The starting design was a 125-residue nanobody that sat against the helices of a DUF2019 domain-containing protein from Bacteroides, with its CDR2 loop at the centre of the interface. All structures and binding changes described here were computed, not measured.

Target sequence: METLEKIKVDFEKFAIEQSCAFAEGEGKKTNRFHKKIQLLHKQAKELDCINVFESFLDNKNENVMLWASIFCLEISPKLAWKNLVNLSHSSEPIISLSAKATLDSLRKGR

Starting nanobody: QVQLVESGGGSVQAGGSLRLSCAASGTGGFIFQVGWFRQAPGKEREGVAALITLFGIKYYADSVKGRFTVSLDNAKNTVYLQMNSLKPEDTALYYCAARQDVSSTGLLSSDYDYWGQGTQVTVSA

Folding the sequences together gives this model.
């Protein structure tokens, strides 16, 4: 319980901080948060609790929502897919292009 | 500027495996996308796999899907191409490429700004 709650708190924090670092042009910091977010995913997978990320599928921050949608593709495929379609129309190129690339990889298995 | 150095090429029999590495260095700007390309003698350069670094999104050419895997090691600033179940038609000079601008994604050469020197992969029957 404490571990799962820390995963959720850290995930949202790191995803928000990653988007801020990207917007400021801080590439090294952006990559560090990428690694931290991936580590949380690995921890959740090892604990068989990927579902902790489902609570972020309706998050208002597009970077948080995009990460959550990617992580939840297997366990919430319909909602994750809907989110990726919506995000592919984002005015933020990093969000829209990343969502489009994700959808493209799923359609063809590419 | 970004500098890319490929390694891990070599000769292998059909059905074998190789892992290519692409080490990125230079001025340290953000790299949005890393791609792997290949060119066999007498053929056009073709995209093989790509990785969007921010989210770890991966995509592959149909000819290698299920056999090749692209991955990122943030600690080493290195992108890998794991090539399994190799076939003679995979014989080519393999290039790593990178794009910094968030302007396009894909497996076309025009989607990339920086290129490595290439590493040879030879697959014998």

With each chain numbered sequentially, binder Leu54 lay against target Gln18 and Ile94, binder Phe55 occupied a largely hydrophobic patch around target Trp67, and binder Ile57 extended the packing toward target Ala101. From CDR1 and CDR3, binder Phe30 and Val102 converged on target Phe22. Each variant was made from, and compared with, the best design so far, called the baseline.

Predicted engagement of the target by the Phe55 to Ile variant waned. The ring had rested against target Asn63, Leu66, Trp67, Ile70 and Ser98, and without it no reliable pose emerged. Isoleucine is also hydrophobic, so the patch probably needed the reach or flat face of an aromatic group.

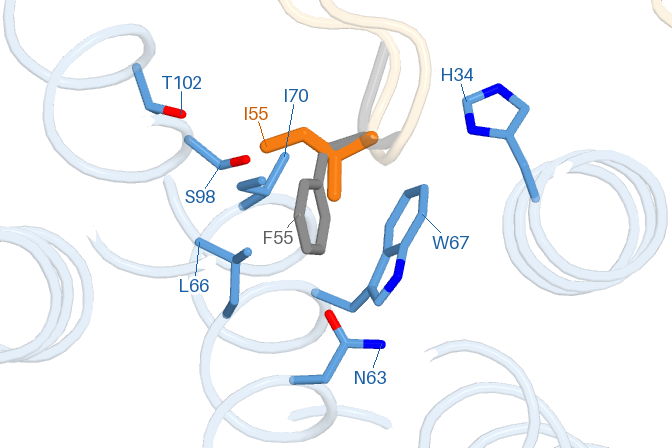
Phe55 to Ile near target Asn63, Leu66 and Trp67, with the old side chain gray, the new one orange and target residues blue. Dashes in these pictures mark polar contacts in a single prediction; only those that persist from model to model count as bonds in the text.

Consider Thr105 to Ser, in the binder's CDR3. It greatly hurt predicted binding. The threonine had only grazed target Leu97 and Ala101, yet removing its methyl group left the pose uncertain. The contacts did not explain so large an effect.

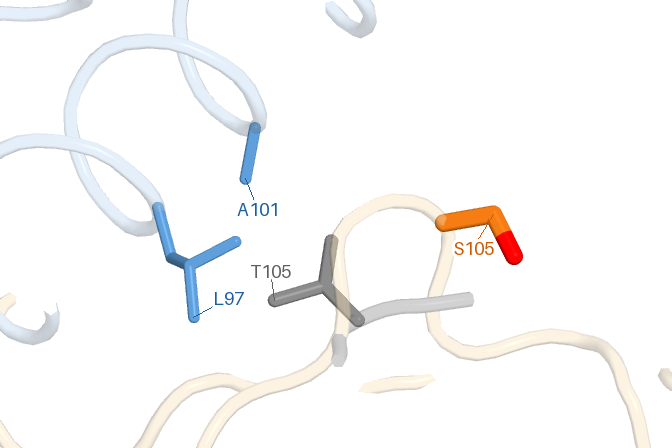
Thr105 to Ser, laid onto the baseline pose, beside target Leu97 and Ala101.

Together, Phe30 to Lys, Tyr59 to Gln, Ser104 to Thr and Thr105 to Arg were predicted to strongly disfavor complex formation. Binder Phe30 had covered target Phe22 and Thr30, and binder Tyr59 had met target Ala101 and Arg110, while the other two made only glancing contact. No dependable pose remained. Lost aromatic surface or added positive charge may have contributed.

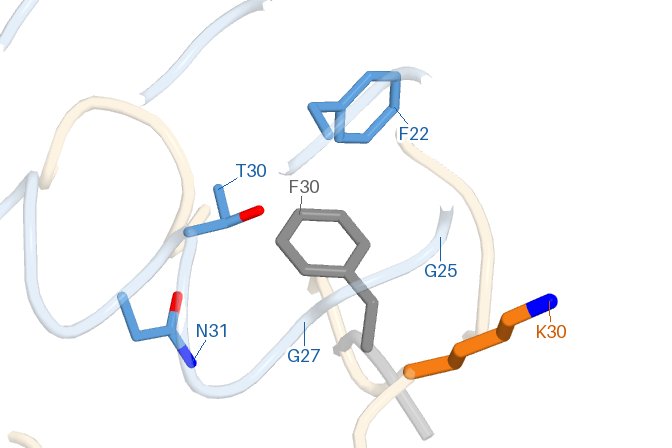
Phe30 to Lys near target Phe22, Gly27 and Thr30.

With Ile52 to Thr, Thr53 to Leu, Phe55 to Val and Val102 to Leu, modelled engagement fell sharply. Binder Thr53 had made a backbone hydrogen bond to target His34, close to the patch filled by binder Phe55. The variant could not be placed reliably, and although the missing ring was a plausible cause, the mutations could not be judged separately.

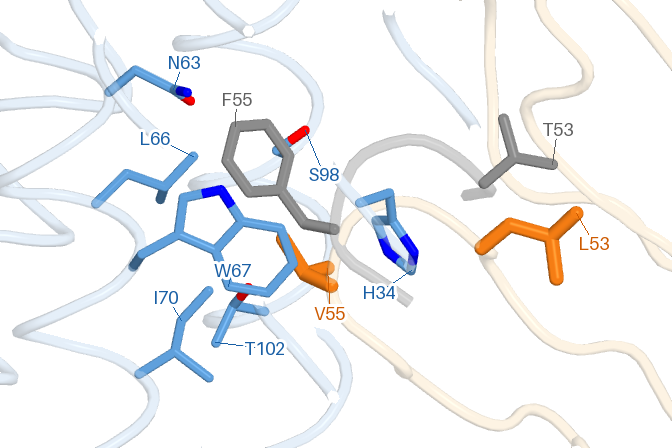
Phe55 to Val and Thr53 to Leu near target His34, Trp67 and Ile70.

Take next Gly56 to Leu, Ile57 to Leu, Ser103 to Pro and Thr105 to Ala. The set badly hurt computed binding. Only binder Ile57 had made substantial contact, with target Ile70, Ser98, Ala101 and Thr102, and the new arrangement was unresolved. Replacing a glycine and introducing a proline might also have distorted the loops.

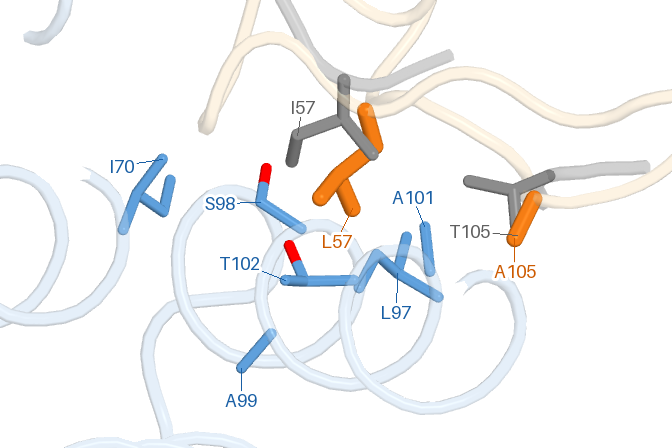
Ile57 to Leu and Thr105 to Ala, laid onto the baseline pose, near target Ile70, Leu97 and Ala101.

Ser103 to Ala likely left complex formation about the same, according to the prediction. Both side chains merely brushed target Leu97, suggesting that the hydroxyl mattered little. Binder Thr105 settled against that leucine without evident benefit, and the mutation was not kept.

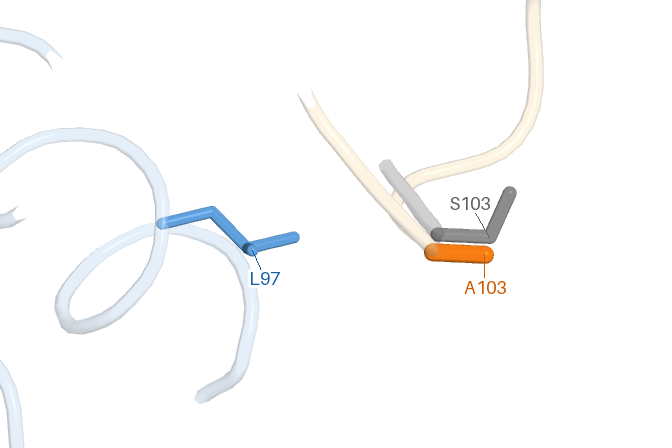
Ser103 to Ala beside target Leu97.

Predicted engagement by the Leu54 to Phe variant intensified greatly. Phenylalanine preserved the backbone hydrogen bonds to target Gln18 and His34 and the packing against Gln18 and Ile94, while also reaching target Phe22, Thr30 and Asn63. The larger ring apparently filled space that leucine had left open and found an aromatic partner there. This variant became the baseline.

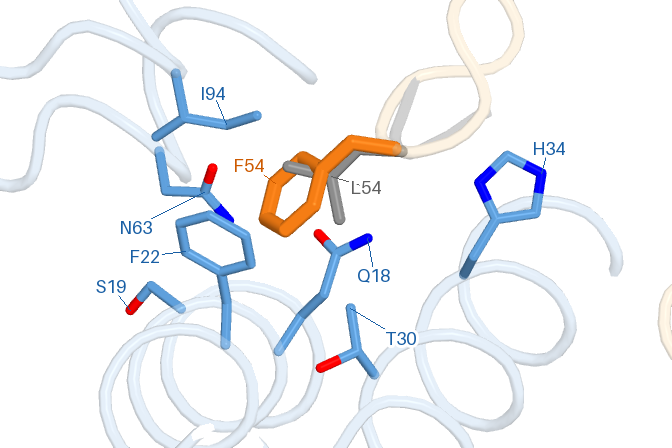
Leu54 to Phe among target Gln18, Phe22, Thr30, Asn63 and Ile94.

Turn to Phe55 to Pro. It severely hurt predicted binding, and no trustworthy pose was found. Proline probably could not span the patch around target Leu66 and Trp67 as the aromatic ring had, and its constrained backbone may have bent CDR2.

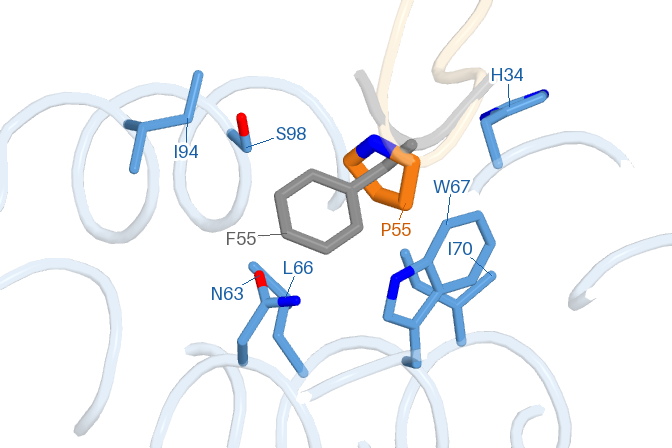
Phe55 to Pro, laid onto the baseline pose, near target Leu66, Trp67 and Ile70.

Ile57 to Leu was computed to strongly disfavor complex formation. Leucine still touched target Ile70 and Ser98 but lost Ala101 and Thr102, and binder Tyr59 parted from target Ser105. Because the two side chains are isomers, the result pointed to shape: branching next to the backbone seemed to suit this helix face.

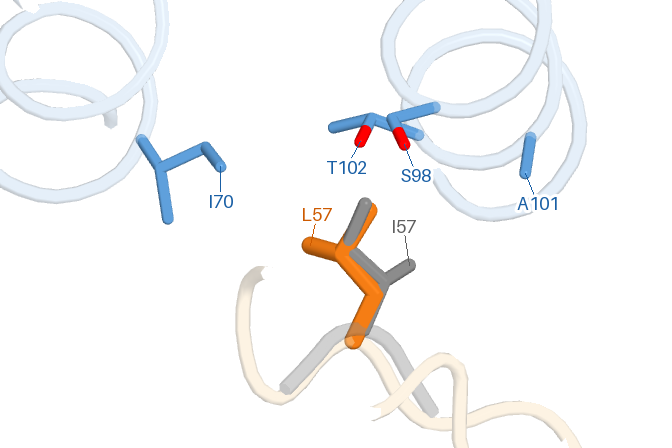
Ile57 to Leu beside target Ile70, Ser98, Ala101 and Thr102.

Modelled engagement waned in the variant combining Phe30 to Lys, Phe54 to Ile, Tyr59 to Trp and Val102 to Pro. Binder Ile54 kept the backbone hydrogen bonds but fell short of target Asn63, and binder Pro102 lost target Phe22. The lysine retained target Phe22 and added Gly25, while the tryptophan exchanged target Ser105 for Ala101. Thinner central packing may have been responsible, though no mutation was isolated.

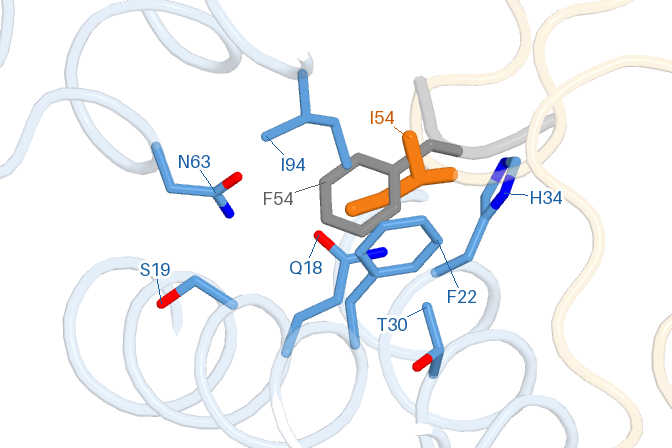
Phe54 to Ile among target Gln18, Phe22, Asn63 and Ile94.

Consider now Ile52 to Ser, Thr53 to Ser, Phe55 to Leu and Val102 to Arg. Together they greatly hurt predicted binding and left the pose in doubt. The set removed the ring facing target Trp67 and put a long, charged side chain where valine had met target Phe22, Pro93 and Ile94. Either change could have been costly, as could the serines.

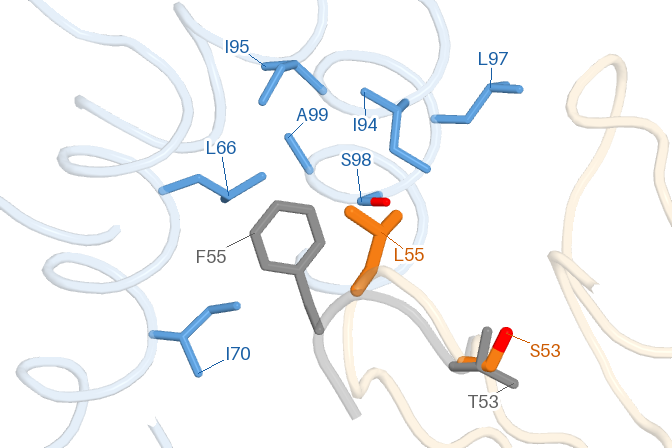
Phe55 to Leu and Thr53 to Ser, laid onto the baseline pose, near target Leu66, Ile70 and Ile94.

Ile57 to Val was expected to disfavor complex formation. Valine held target Ala101 and Thr102 but lost Ile70 and Ser98, the reverse of leucine's pattern. A hydrogen bond gained between binder Lys65 and the backbone of target Lys108 did not compensate. Isoleucine apparently supplied both the branch and the length needed here.

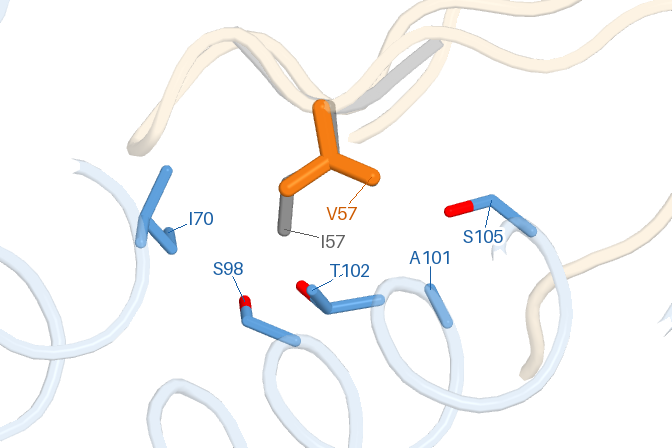
Ile57 to Val beside target Ile70, Ser98, Ala101 and Thr102.

Computed engagement by the Ile57 to Gln variant dropped steeply, and its placement became unreliable. A flexible side chain ending in a polar amide was presumably a poor substitute for compact hydrocarbon between target Ile70 and Ala101.

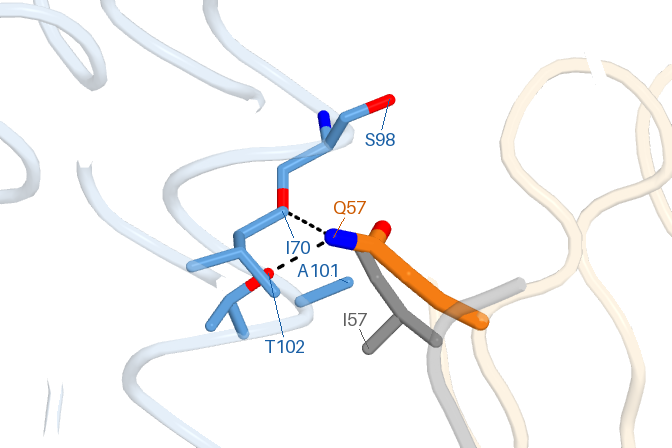
Ile57 to Gln near target Ile70, Ser98 and Ala101.

Take Phe30 to His, in CDR1. It hurt predicted binding, although histidine kept the contact with target Phe22 and added target Thr30. The smaller, more polar ring may have made a poorer partner for the target's phenyl group.

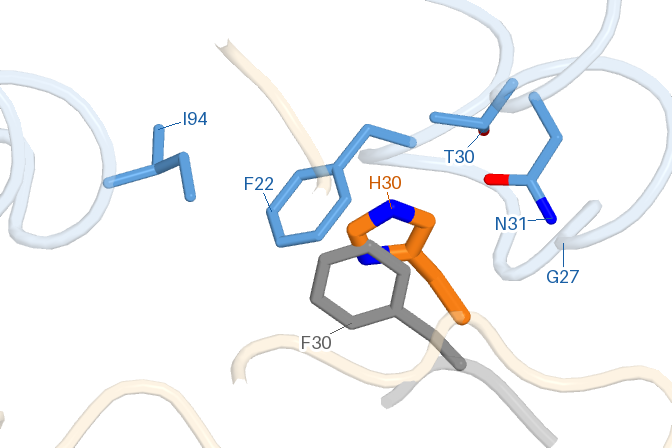
Phe30 to His near target Phe22 and Thr30.

Val102 to Ala likely disfavored complex formation, as modelled. Valine had touched target Phe22, Pro93 and Ile94, whereas alanine reached only Ile94. Trimming the side chain probably left part of this nonpolar surface uncovered.

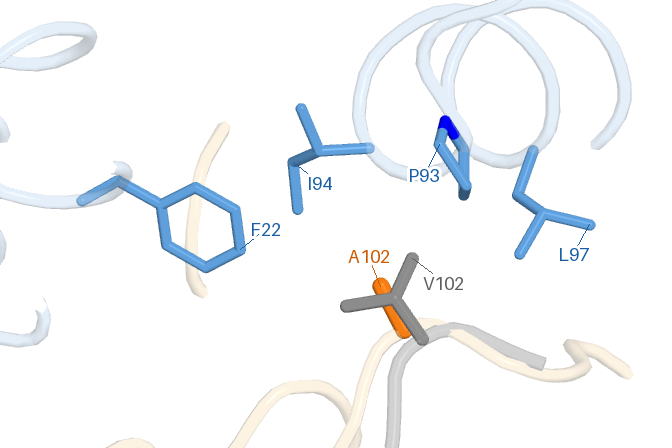
Val102 to Ala beside target Phe22, Pro93 and Ile94.

Predicted engagement by the Phe30 to Ile variant declined. Isoleucine retained target Phe22 and added Gly25, Gly27 and Thr30, while binder Tyr59 lost target Ser105. As with histidine, wider contact brought no advantage, suggesting that a nonpolar aromatic face mattered more.

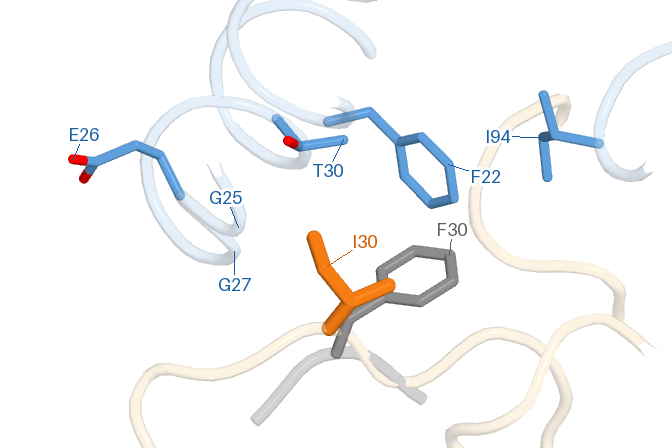
Phe30 to Ile near target Phe22, Gly25, Gly27 and Thr30.

Turn to Ile52 to Ser on its own. It severely hurt computed binding and yielded no convincing pose. The isoleucine had scarcely touched target Ser98 and Ala101, so direct contacts did not account for the loss. Its bulk may instead have supported the shape of CDR2.

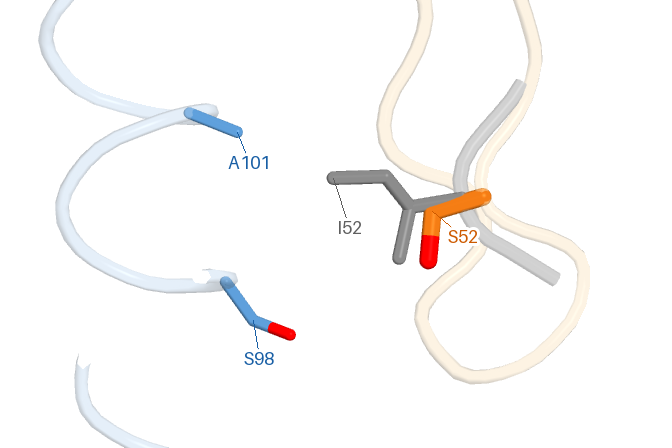
Ile52 to Ser, laid onto the baseline pose, beside target Ser98 and Ala101.

Phe32 to Lys, Phe55 to Tyr, Lys58 to Ala and Val102 to Leu were together predicted to favor complex formation. Tyrosine kept a ring against target Asn63, Leu66, Trp67 and Ser98, traded Ile70 for Ile94, and added a hydrogen bond to Asn63. Binder position 32 moved from target Ile94 and Leu97 to Phe22, while binder Leu102 left target Phe22 and Pro93 to cover Ile94 and Leu97. Binder position 58 remained peripheral.

Elsewhere, binder Phe30 gained target Gly25 and Gly27, and binder Ile52 gained target Leu97. Binder Thr53 lost its hydrogen bond to target His34, and binder Ile57 and Tyr59 lost target Ile70 and Ser105, respectively. The tyrosine's hydroxyl plausibly suited the polar edge of its patch, but the credit belonged to the whole set, which was carried forward.

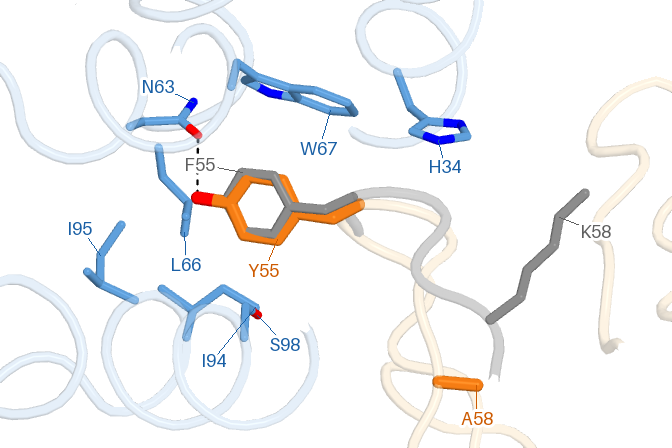
Phe55 to Tyr and Lys58 to Ala, shown with target Asn63, Leu66, Trp67 and Ile94.

That variant was the best overall, with predicted binding far better than at the start. It carried Phe32 to Lys, Leu54 to Phe, Phe55 to Tyr, Lys58 to Ala and Val102 to Leu.

Final nanobody: QVQLVESGGGSVQAGGSLRLSCAASGTGGFIKQVGWFRQAPGKEREGVAALITFYGIAYYADSVKGRFTVSLDNAKNTVYLQMNSLKPEDTALYYCAARQDLSSTGLLSSDYDYWGQGTQVTVSA

Its interface was modelled with confidence, with polar contacts around the aromatic centre. Binder Tyr59 hydrogen-bonded to the backbone of target Leu97 and Ala101, and binder Asn74 to that of target Asn31. Binder Lys65 formed a salt bridge with target Asp104, though it also lay near the like charge of target Arg107.

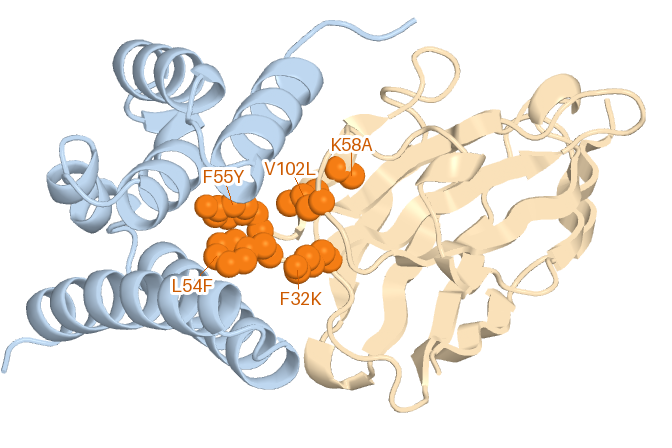
The final complex, with the target pale blue, the binder pale orange and side chains that differ from the start as orange spheres.

For this target, the predictions favored a binder built around adjacent aromatic residues in CDR2: phenylalanine at 54, reaching target Phe22 and Asn63, and tyrosine or phenylalanine at 55, against target Leu66 and Trp67. Around them, they favored isoleucine at binder position 57, phenylalanine at 30, and a nonpolar side chain larger than alanine at 102, over target Ile94. They disfavored giving up those rings, changing the shape or polarity of binder Ile57, and shrinking binder Ile52 or Thr105 to serine, however slight their contact with the target appeared.